Mutational analysis of a nanobody designed against a regulator of autolytic activity

The target was a regulator of autolytic activity from Pseudomonadota, and the sequence used may represent one domain of the protein.

Target sequence: MHKLTNSFPYLLNRVGVRMGELFSRRIEPYGVTLPMYRVMAALSEVPGQRLGDLCVMTTVELSTLSRLIGTMEKMNLVSRSRLEGNARTVAIHLTNEGATLLESLMPIAKHYEDVATSQLSRSAIEALKKTLTDIYNVLDIIEDELPEPTAREKPGKTSRRK

The site comprised helical residues R26, E28, P29, Y30, M75, E97, T100, L101 and S104, together with loop residues G31, N76 and L77. All structures and binding effects described here were predicted by computation, and none was measured in the laboratory.

The binder was a 118-residue nanobody (VHH), numbered sequentially rather than by an antibody scheme.

Starting sequence: QVQLQESGGGLVQAGGSLRLSCAASGTTSILIRMGWYRQAPGKEREFVATIYFVGITKYADSVKGRFTISRDNAKNTVYLQMNSLKPEDTAVYYCAVATPENPDTPYWGQGTQVTVSS

Backbone model:
């Protein structure tokens, strides 16, 4: 009998939410929210991302991320620039101040991960991370079963001009 | 160890202004928060204002609109501009700073006296 409390969506969500909540509380004295941390970490890993790429990497909805980037720019944590060869494409970069702040926060994130996995061997941790990545990727089968999303207006083929 | 040097206190008439400064040294860590507390004779130390590394500010209700906190991250220095001073603002003002190693427990300065005469 399939039970909610033993299902993957339930177990994964509870772990993710609890770790995020505890980490958010720990970093609050820094004036940083969890989404701000995740943006800084993503830009440290892959500098100079476009907003759309950052949405994919952080799993944050586009309008929400756009507002967050604006706030972080006012805080001097990130900056925007135009990509060479494409005047209409804007890349987002971590500033020196953002990088310095992230350096202070990243050890906390590592500590919380170490505690969460403290009963596992190094090889078990690596295997678990690979398995979760594989599960994420195989969900494309379910996506392919779904109907096309209806309705949005305009794909504008005039593209980002508009 | 973090060391704090406060300055700018003194005697001023009601309605006047003072600017307090606090320079932090002895650390290579960022100062995640810097702020000011005050203690009048016979009273408990109370919060005045704080400013985060990222620029967020918070003020006690009693000083909103009259005091402005700012910081210079390159100099590890926090400032408190105190305008429209009242006799009730008379207190020893203490600088407080937090580091990543002790995010919940600030380091305290020795204090600087502010006296507002009527």
């Amino acid at each position: 009998m399939h039970k909610l409390t033993n299902s993957f969506p339930y177990l994964l969500n509870r772990v993710g939410v609890r770790m995020g909540e505890l980490f958010s509380r720990r970093i609050e004295p820094y004036g940083v929210t969890l989404p701000m941390y995740r943006v800084m970490a993503a830009l440290s890993e892959v500098p100079g991302q476009r907003l759309g790429d950052l949405c994919v990497m952080t799993t944050v909805e586009l309008s929400t991320l756009s507002r967050l980037i604006g706030t972080m720019e006012k805080m001097n944590l990130v900056s925007r620039s135009r990509l060479e060869g494409n005047a209409r494409t804007v890349a987002i970069h971590l500033t020196n101040e953002g990088a310095t702040l992230l350096e202070s926060l990243m050890p906390i994130a590592k500590h919380y991960e170490d505690v969460a996995t403290s009963q596992l061997s190094r090889s078990a941790i690596e295997a678990l991370k690979k398995t979760l990545t594989d599960i994420y990727n195989v969900l494309d089968i379910i996506e392919d079963e779904l109907p096309e999303p209806t309705a949005r207006e305009k794909p504008g083929k005039t593209s980002r001009r508009k | 160890q973090v060391q704090l040097q406060e300055s700018g206190g003194g005697l001023v008439q009601a309605g006047g202004s003072l600017r307090l400064s606090c320079a932090a040294s002895g650390t290579t860590s960022i100062l995640i928060r810097m702020g000011w507390y005050r203690q009048a004779p016979g009273k408990e130390r109370e919060f005045v204002a704080t400013i985060y590394f990222v620029g967020i500010t918070k003020y006690a209700d009693s000083v909103k609109g009259r005091f402005t906190i700012s910081r210079d991250n390159a100099k590890n220095t926090v400032y408190l501009q105190m305008n429209s001073l009242k006799p009730e603002d008379t207190a020893v003002y203490y600088c407080a700073v937090a580091t990543p190693e002790n995010p919940d427990t600030p380091y305290w300065g020795q204090g600087t006296q502010v006296t507002v005469s009527s």

In the starting model, CDR1 placed I30 against target L101 and I32 against target P29 and Y30, while R33 hydrogen-bonded to the backbone of target P29. In CDR2, Y52 covered target P29, Y30 and G31, F53 met target L101, and V54 and I56 lay against target G31 and M75, with V54 also reaching target L77. In CDR3, P100 rested on target Y30 and S104, and D104 formed a salt bridge with target R26. Each mutant was built from and compared with the best design so far, termed the template. All mutations were in the binder.

With I30L/V54T/P103F in place, the binder was predicted to underperform the template by a wide margin. No reliable binding pose emerged, so new contacts could not be assigned. The mutations reshaped the side chain on target L101, put a hydroxyl beside nonpolar target M75 and L77, and replaced a proline that had only grazed the target. Their individual effects could not be separated.

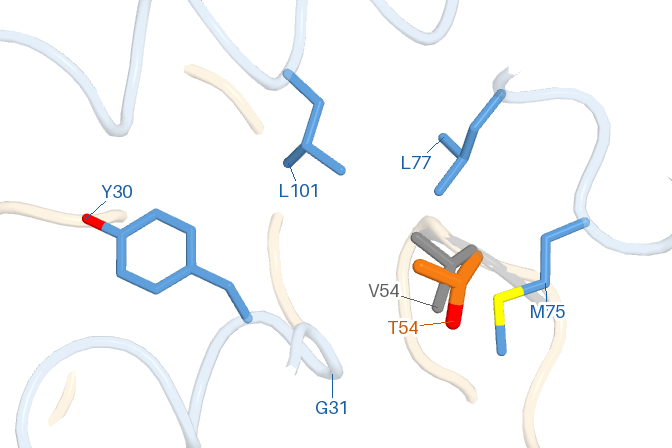
V54T, overlaid on the template pose near target G31, M75 and L77, with the old side chain in gray, the new one in orange and target residues in blue. Here and below, any dashes link polar atoms that lie close in one sampled model; the text goes by what most predictions agree on, which may be fewer bonds.

For R33K/Y52R/P100Q, the prediction was much weaker binding, again without a dependable pose. Y52 and P100 had both contacted target Y30, and R33 had bonded to the adjacent backbone. Exchanging the two rings for flexible polar chains may have suited this largely nonpolar patch poorly.

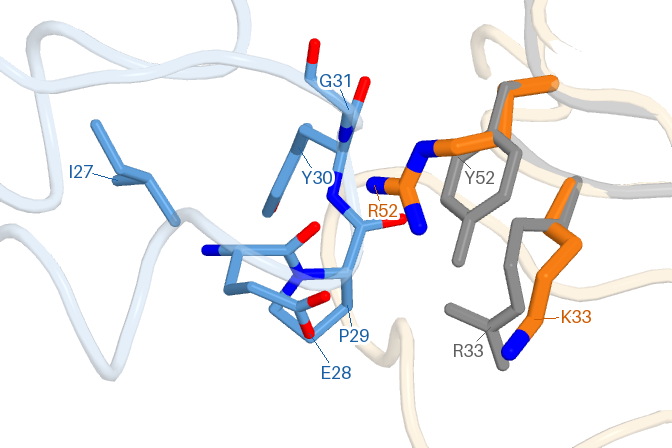
Y52R and R33K, overlaid on the template pose near target P29, Y30 and G31.

The computed effect of R33V/F53W/P100Y was to weaken binding severely, and the binder could not be placed with confidence. Valine could not reproduce the hydrogen bond of R33, and larger rings replaced the side chains on target L101 and on target Y30 and S104. Any of these changes might have contributed.

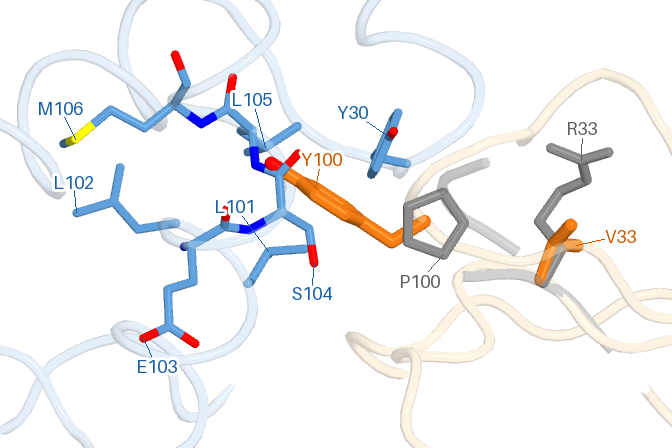
P100Y and R33V, overlaid on the template pose near target Y30, L101 and S104.

According to the prediction, I56S/P100D/P103D made the binder far worse at holding the target. Its pose was uncertain. Serine offered less nonpolar surface than I56 had presented to target G31 and M75, while the aspartates added charge to CDR3 and removed the backbone restraint of both prolines.

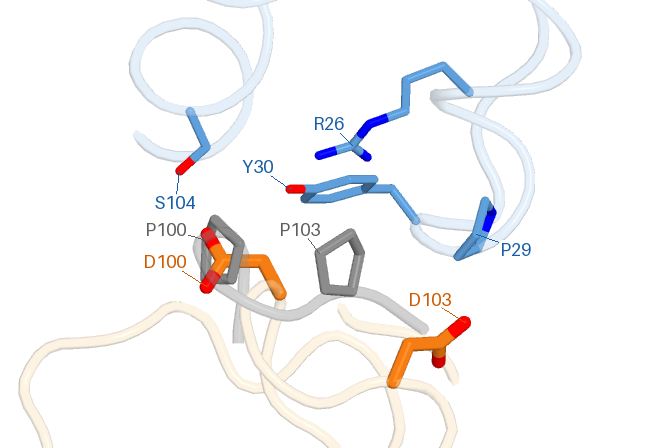
P100D and P103D near target R26, P29, Y30 and S104.

The single mutation T105Y lowered the predicted affinity. T105, in CDR3, had made no stable contact with the target, and the mutant gave no trustworthy pose. The contacts therefore did not explain the loss.

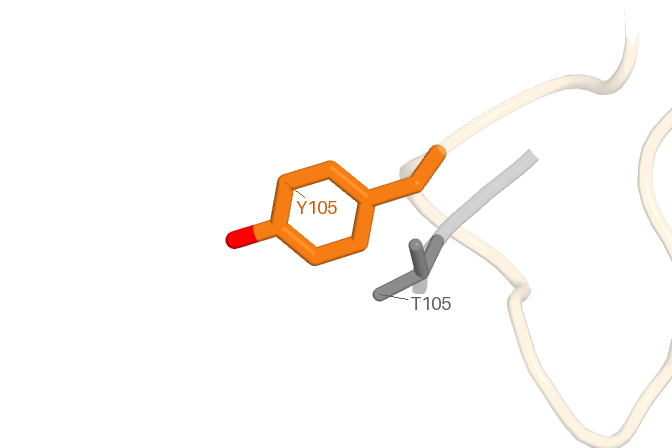
T105Y, with no target residue close enough to be shown.

Carrying R33V alone, the binder appeared in the model to fall far short of the template, with no well-defined pose. This mutation was thus sufficient for a loss like that of the earlier triple mutant containing it. Valine could not reach the backbone of target P29 as arginine had, but the shorter, branched side chain may also have disturbed the binder's own loops.

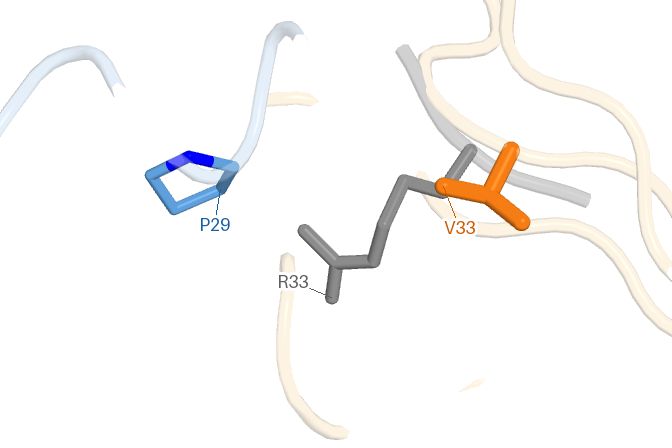
R33V near target P29.

For Y52T, the calculation returned much poorer binding and no convincing complex. The tyrosine had spanned target P29, Y30 and G31. Threonine, being short, polar and branched next to the backbone, was probably a poor substitute on that surface.

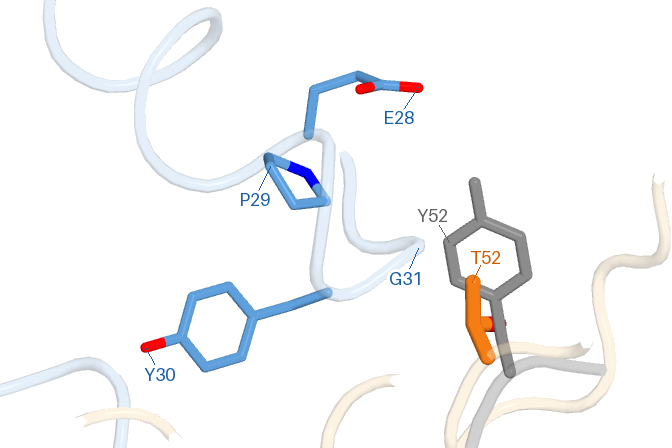
Y52T near target P29, Y30 and G31.

The modelled effect of V54Y was a large drop in binding, and the pose was unresolved. Valine had sat among target G31, M75 and L77, so the likeliest inference was that this space could not accommodate an aromatic ring.

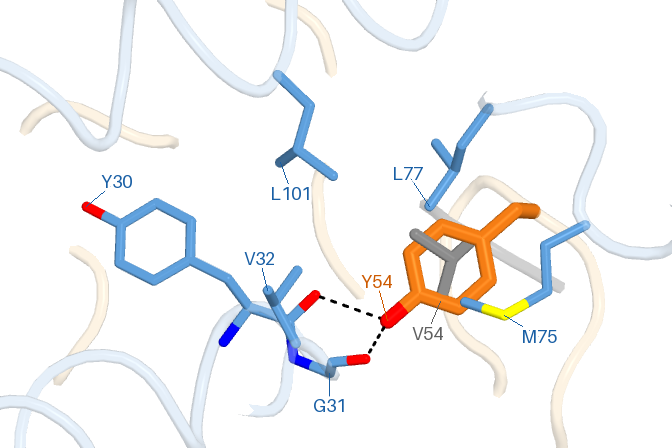
V54Y near target G31, M75 and L77.

F53W was predicted to make the binder worse at holding the target, though less drastically. Phenylalanine had lain against target L101, whereas no secure pose was found with tryptophan. The wider indole may have fitted poorly against that helix.

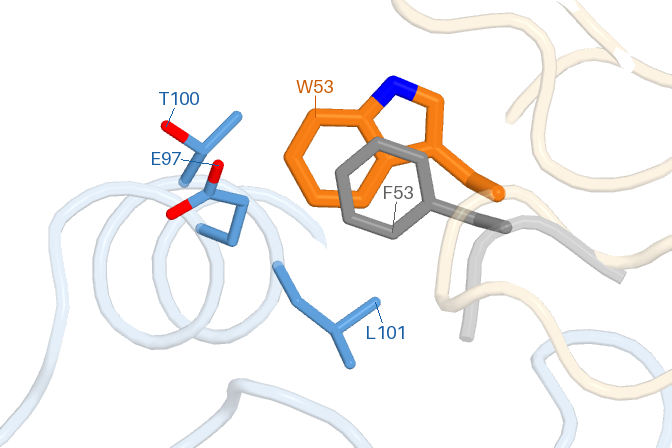
F53W near target E97, T100 and L101.

I32L/R33L/K58I sharply reduced the computed affinity and left the binding mode undetermined. The mutations altered the branching of the side chain on target P29 and Y30, removed the arginine, and replaced a CDR2 lysine that had no lasting target contact. The result was consistent with R33V, although it did not isolate position 33. The starting design remained the template.

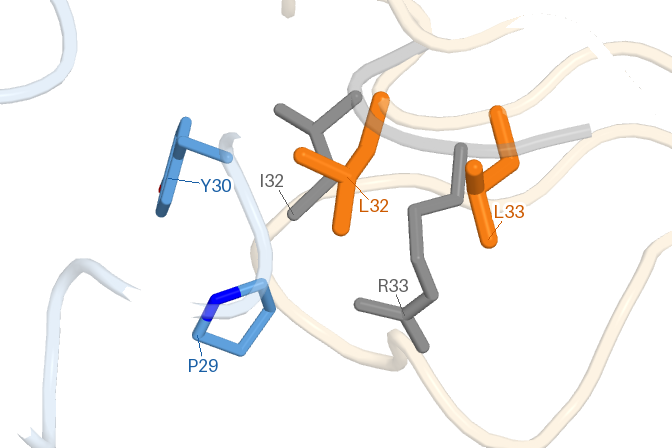
I32L and R33L near target P29 and Y30.

With G55Y/I56Q/D104W in place, the binder was predicted to outbind the template. Whereas G55 had made no consistent contact, Y55 lay against target E97 and hydrogen-bonded to it. Binder F53 and framework N73 also engaged that glutamate, by packing and hydrogen bonding respectively. Q56 kept the contact with target M75 but not with G31. W104 exchanged the salt bridge to target R26 for contact with target P29, and binder P100 left target Y30. The interactions around target E97 plausibly helped, but no mutation could be credited individually. This mutant became the template.

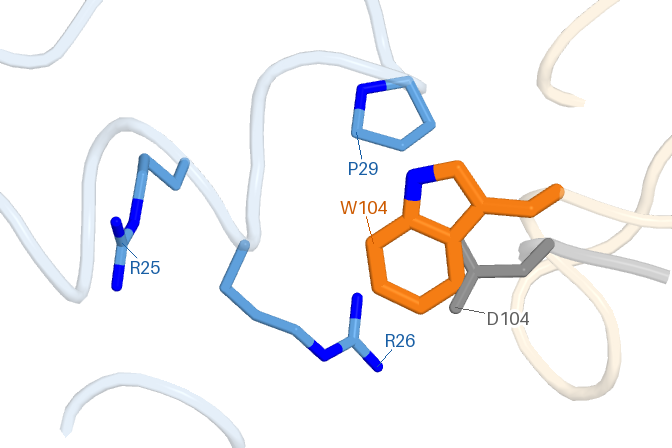
D104W near target R25, R26 and P29.

For I32L/R33K/F53L, the prediction was far weaker binding, with no credible pose. In the template, F53 had extended across target E97, T100 and L101, which leucine would probably cover less fully. The simultaneous changes facing target P29 and Y30 prevented attribution, and the template was retained.

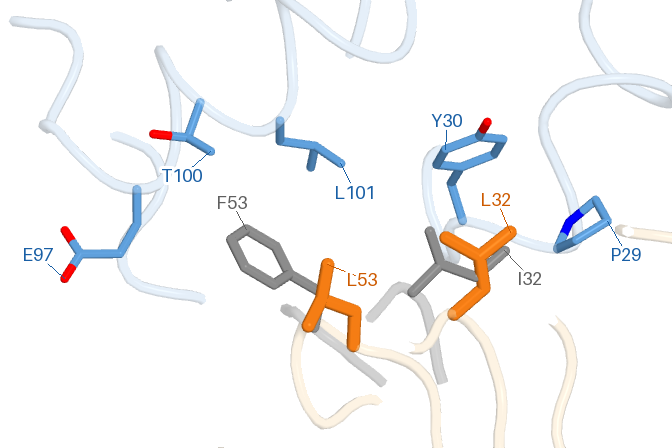
I32L and F53L near target P29, Y30, E97, T100 and L101.

The computed effect of Y52L was to strengthen binding. Unlike tyrosine, leucine only brushed target P29, Y30 and G31. Binder R33 also lost its hydrogen bond to target P29, and binder Q56 its contact with target M75, so the contacts did not account for the gain. They did suggest that neither an aromatic ring at position 52 nor the R33 hydrogen bond was indispensable in this background. Y52L was carried forward.

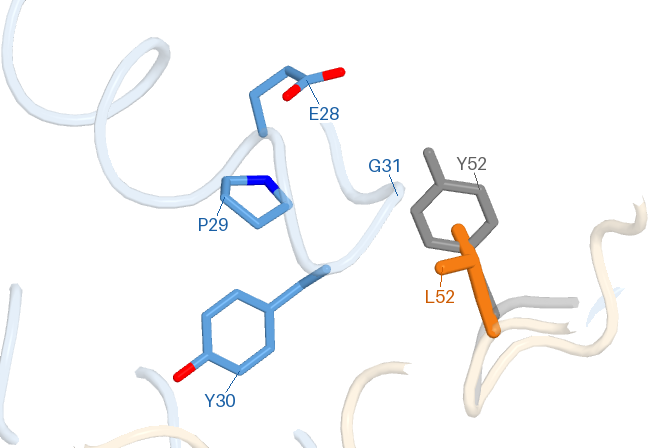
Y52L near target P29, Y30 and G31.

According to the prediction, the reversion W104D made the binder better at holding the target. Tryptophan had rested on target P29, while the restored aspartate made no persistent contact and did not recover its salt bridge. Binder P103 also left target P29, and binder Y55 gained contact with target M75, perhaps reflecting a shift toward CDR2. W104 was evidently unnecessary here, and the revertant became the template.

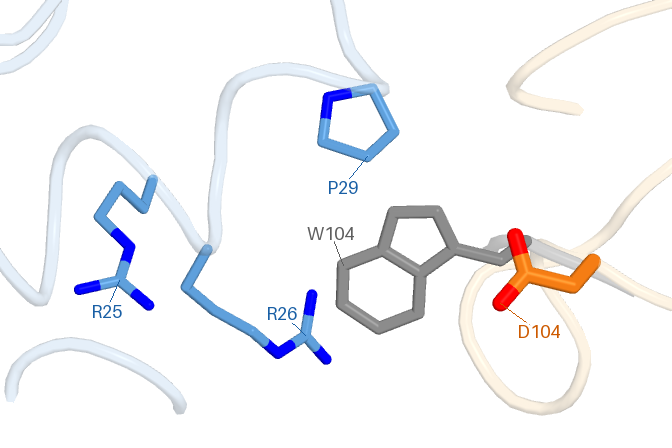
W104D near target R25, R26 and P29.

L52Y/V54A/A98Y raised the predicted affinity and was adopted. The restored Y52 again covered target P29, Y30 and G31, which leucine had scarcely reached. A54 retained target M75 and L77 but gave up G31, and position 98 in CDR3 made no stable contact before or after. Binder I30 moved from target Y30 to L101, binder I32 gained target P29, and Q56 replaced Y55 against target M75. A smaller residue at position 54 may have let the loop settle more closely, in keeping with the V54Y result, but the three effects were not separated.

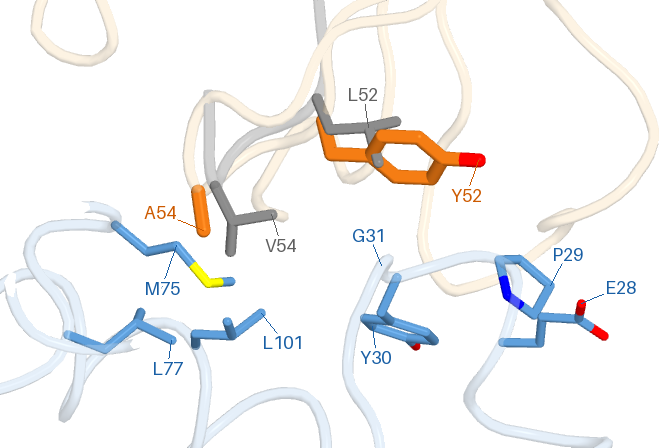
V54A and L52Y near target P29, Y30, G31, M75 and L77.

This last mutant was the best overall. It differed from the starting design by V54A/G55Y/I56Q/A98Y, was predicted to bind far better, and had a confidently modelled interface.

Final sequence: QVQLQESGGGLVQAGGSLRLSCAASGTTSILIRMGWYRQAPGKEREFVATIYFAYQTKYADSVKGRFTISRDNAKNTVYLQMNSLKPEDTAVYYCAVYTPENPDTPYWGQGTQVTVSS

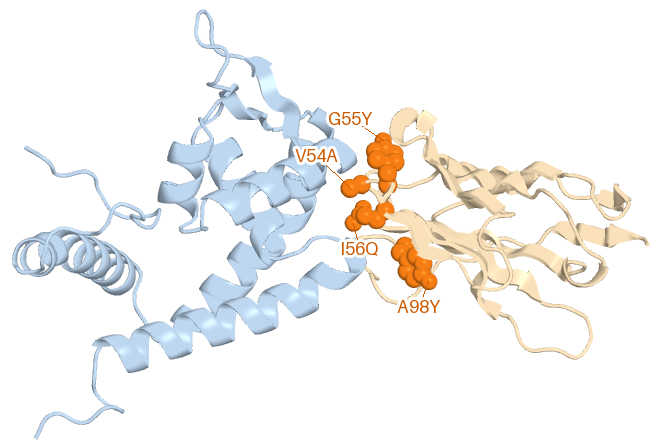
The final complex, with the target in pale blue, the binder in pale orange and side chains differing from the start as orange spheres.

Overall, the predictions favored a largely nonpolar interface carried by CDR1 and CDR2. Binder I32 and Y52 covered target P29 and Y30, although leucine also served at position 52. Binder I30 met target L101 and S104, and phenylalanine at position 53 spanned target E97, T100 and L101. A small aliphatic residue at position 54 suited target M75 and L77. Polar groups complemented this packing: binder Y55 and N73 hydrogen-bonded to target E97, and binder Q56 bonded to the backbone of target G31 while lying against M75. CDR3 contributed little beyond P103 on target P29, and the salt bridge to target R26 was dispensable.

The predictions disfavored larger rings at binder positions 53 and 54, threonine at 52 and tyrosine at 105, and preferred aspartate to tryptophan at 104. They also favored keeping R33, since every mutant replacing it fared much worse, even though its hydrogen bond was absent from the final interface.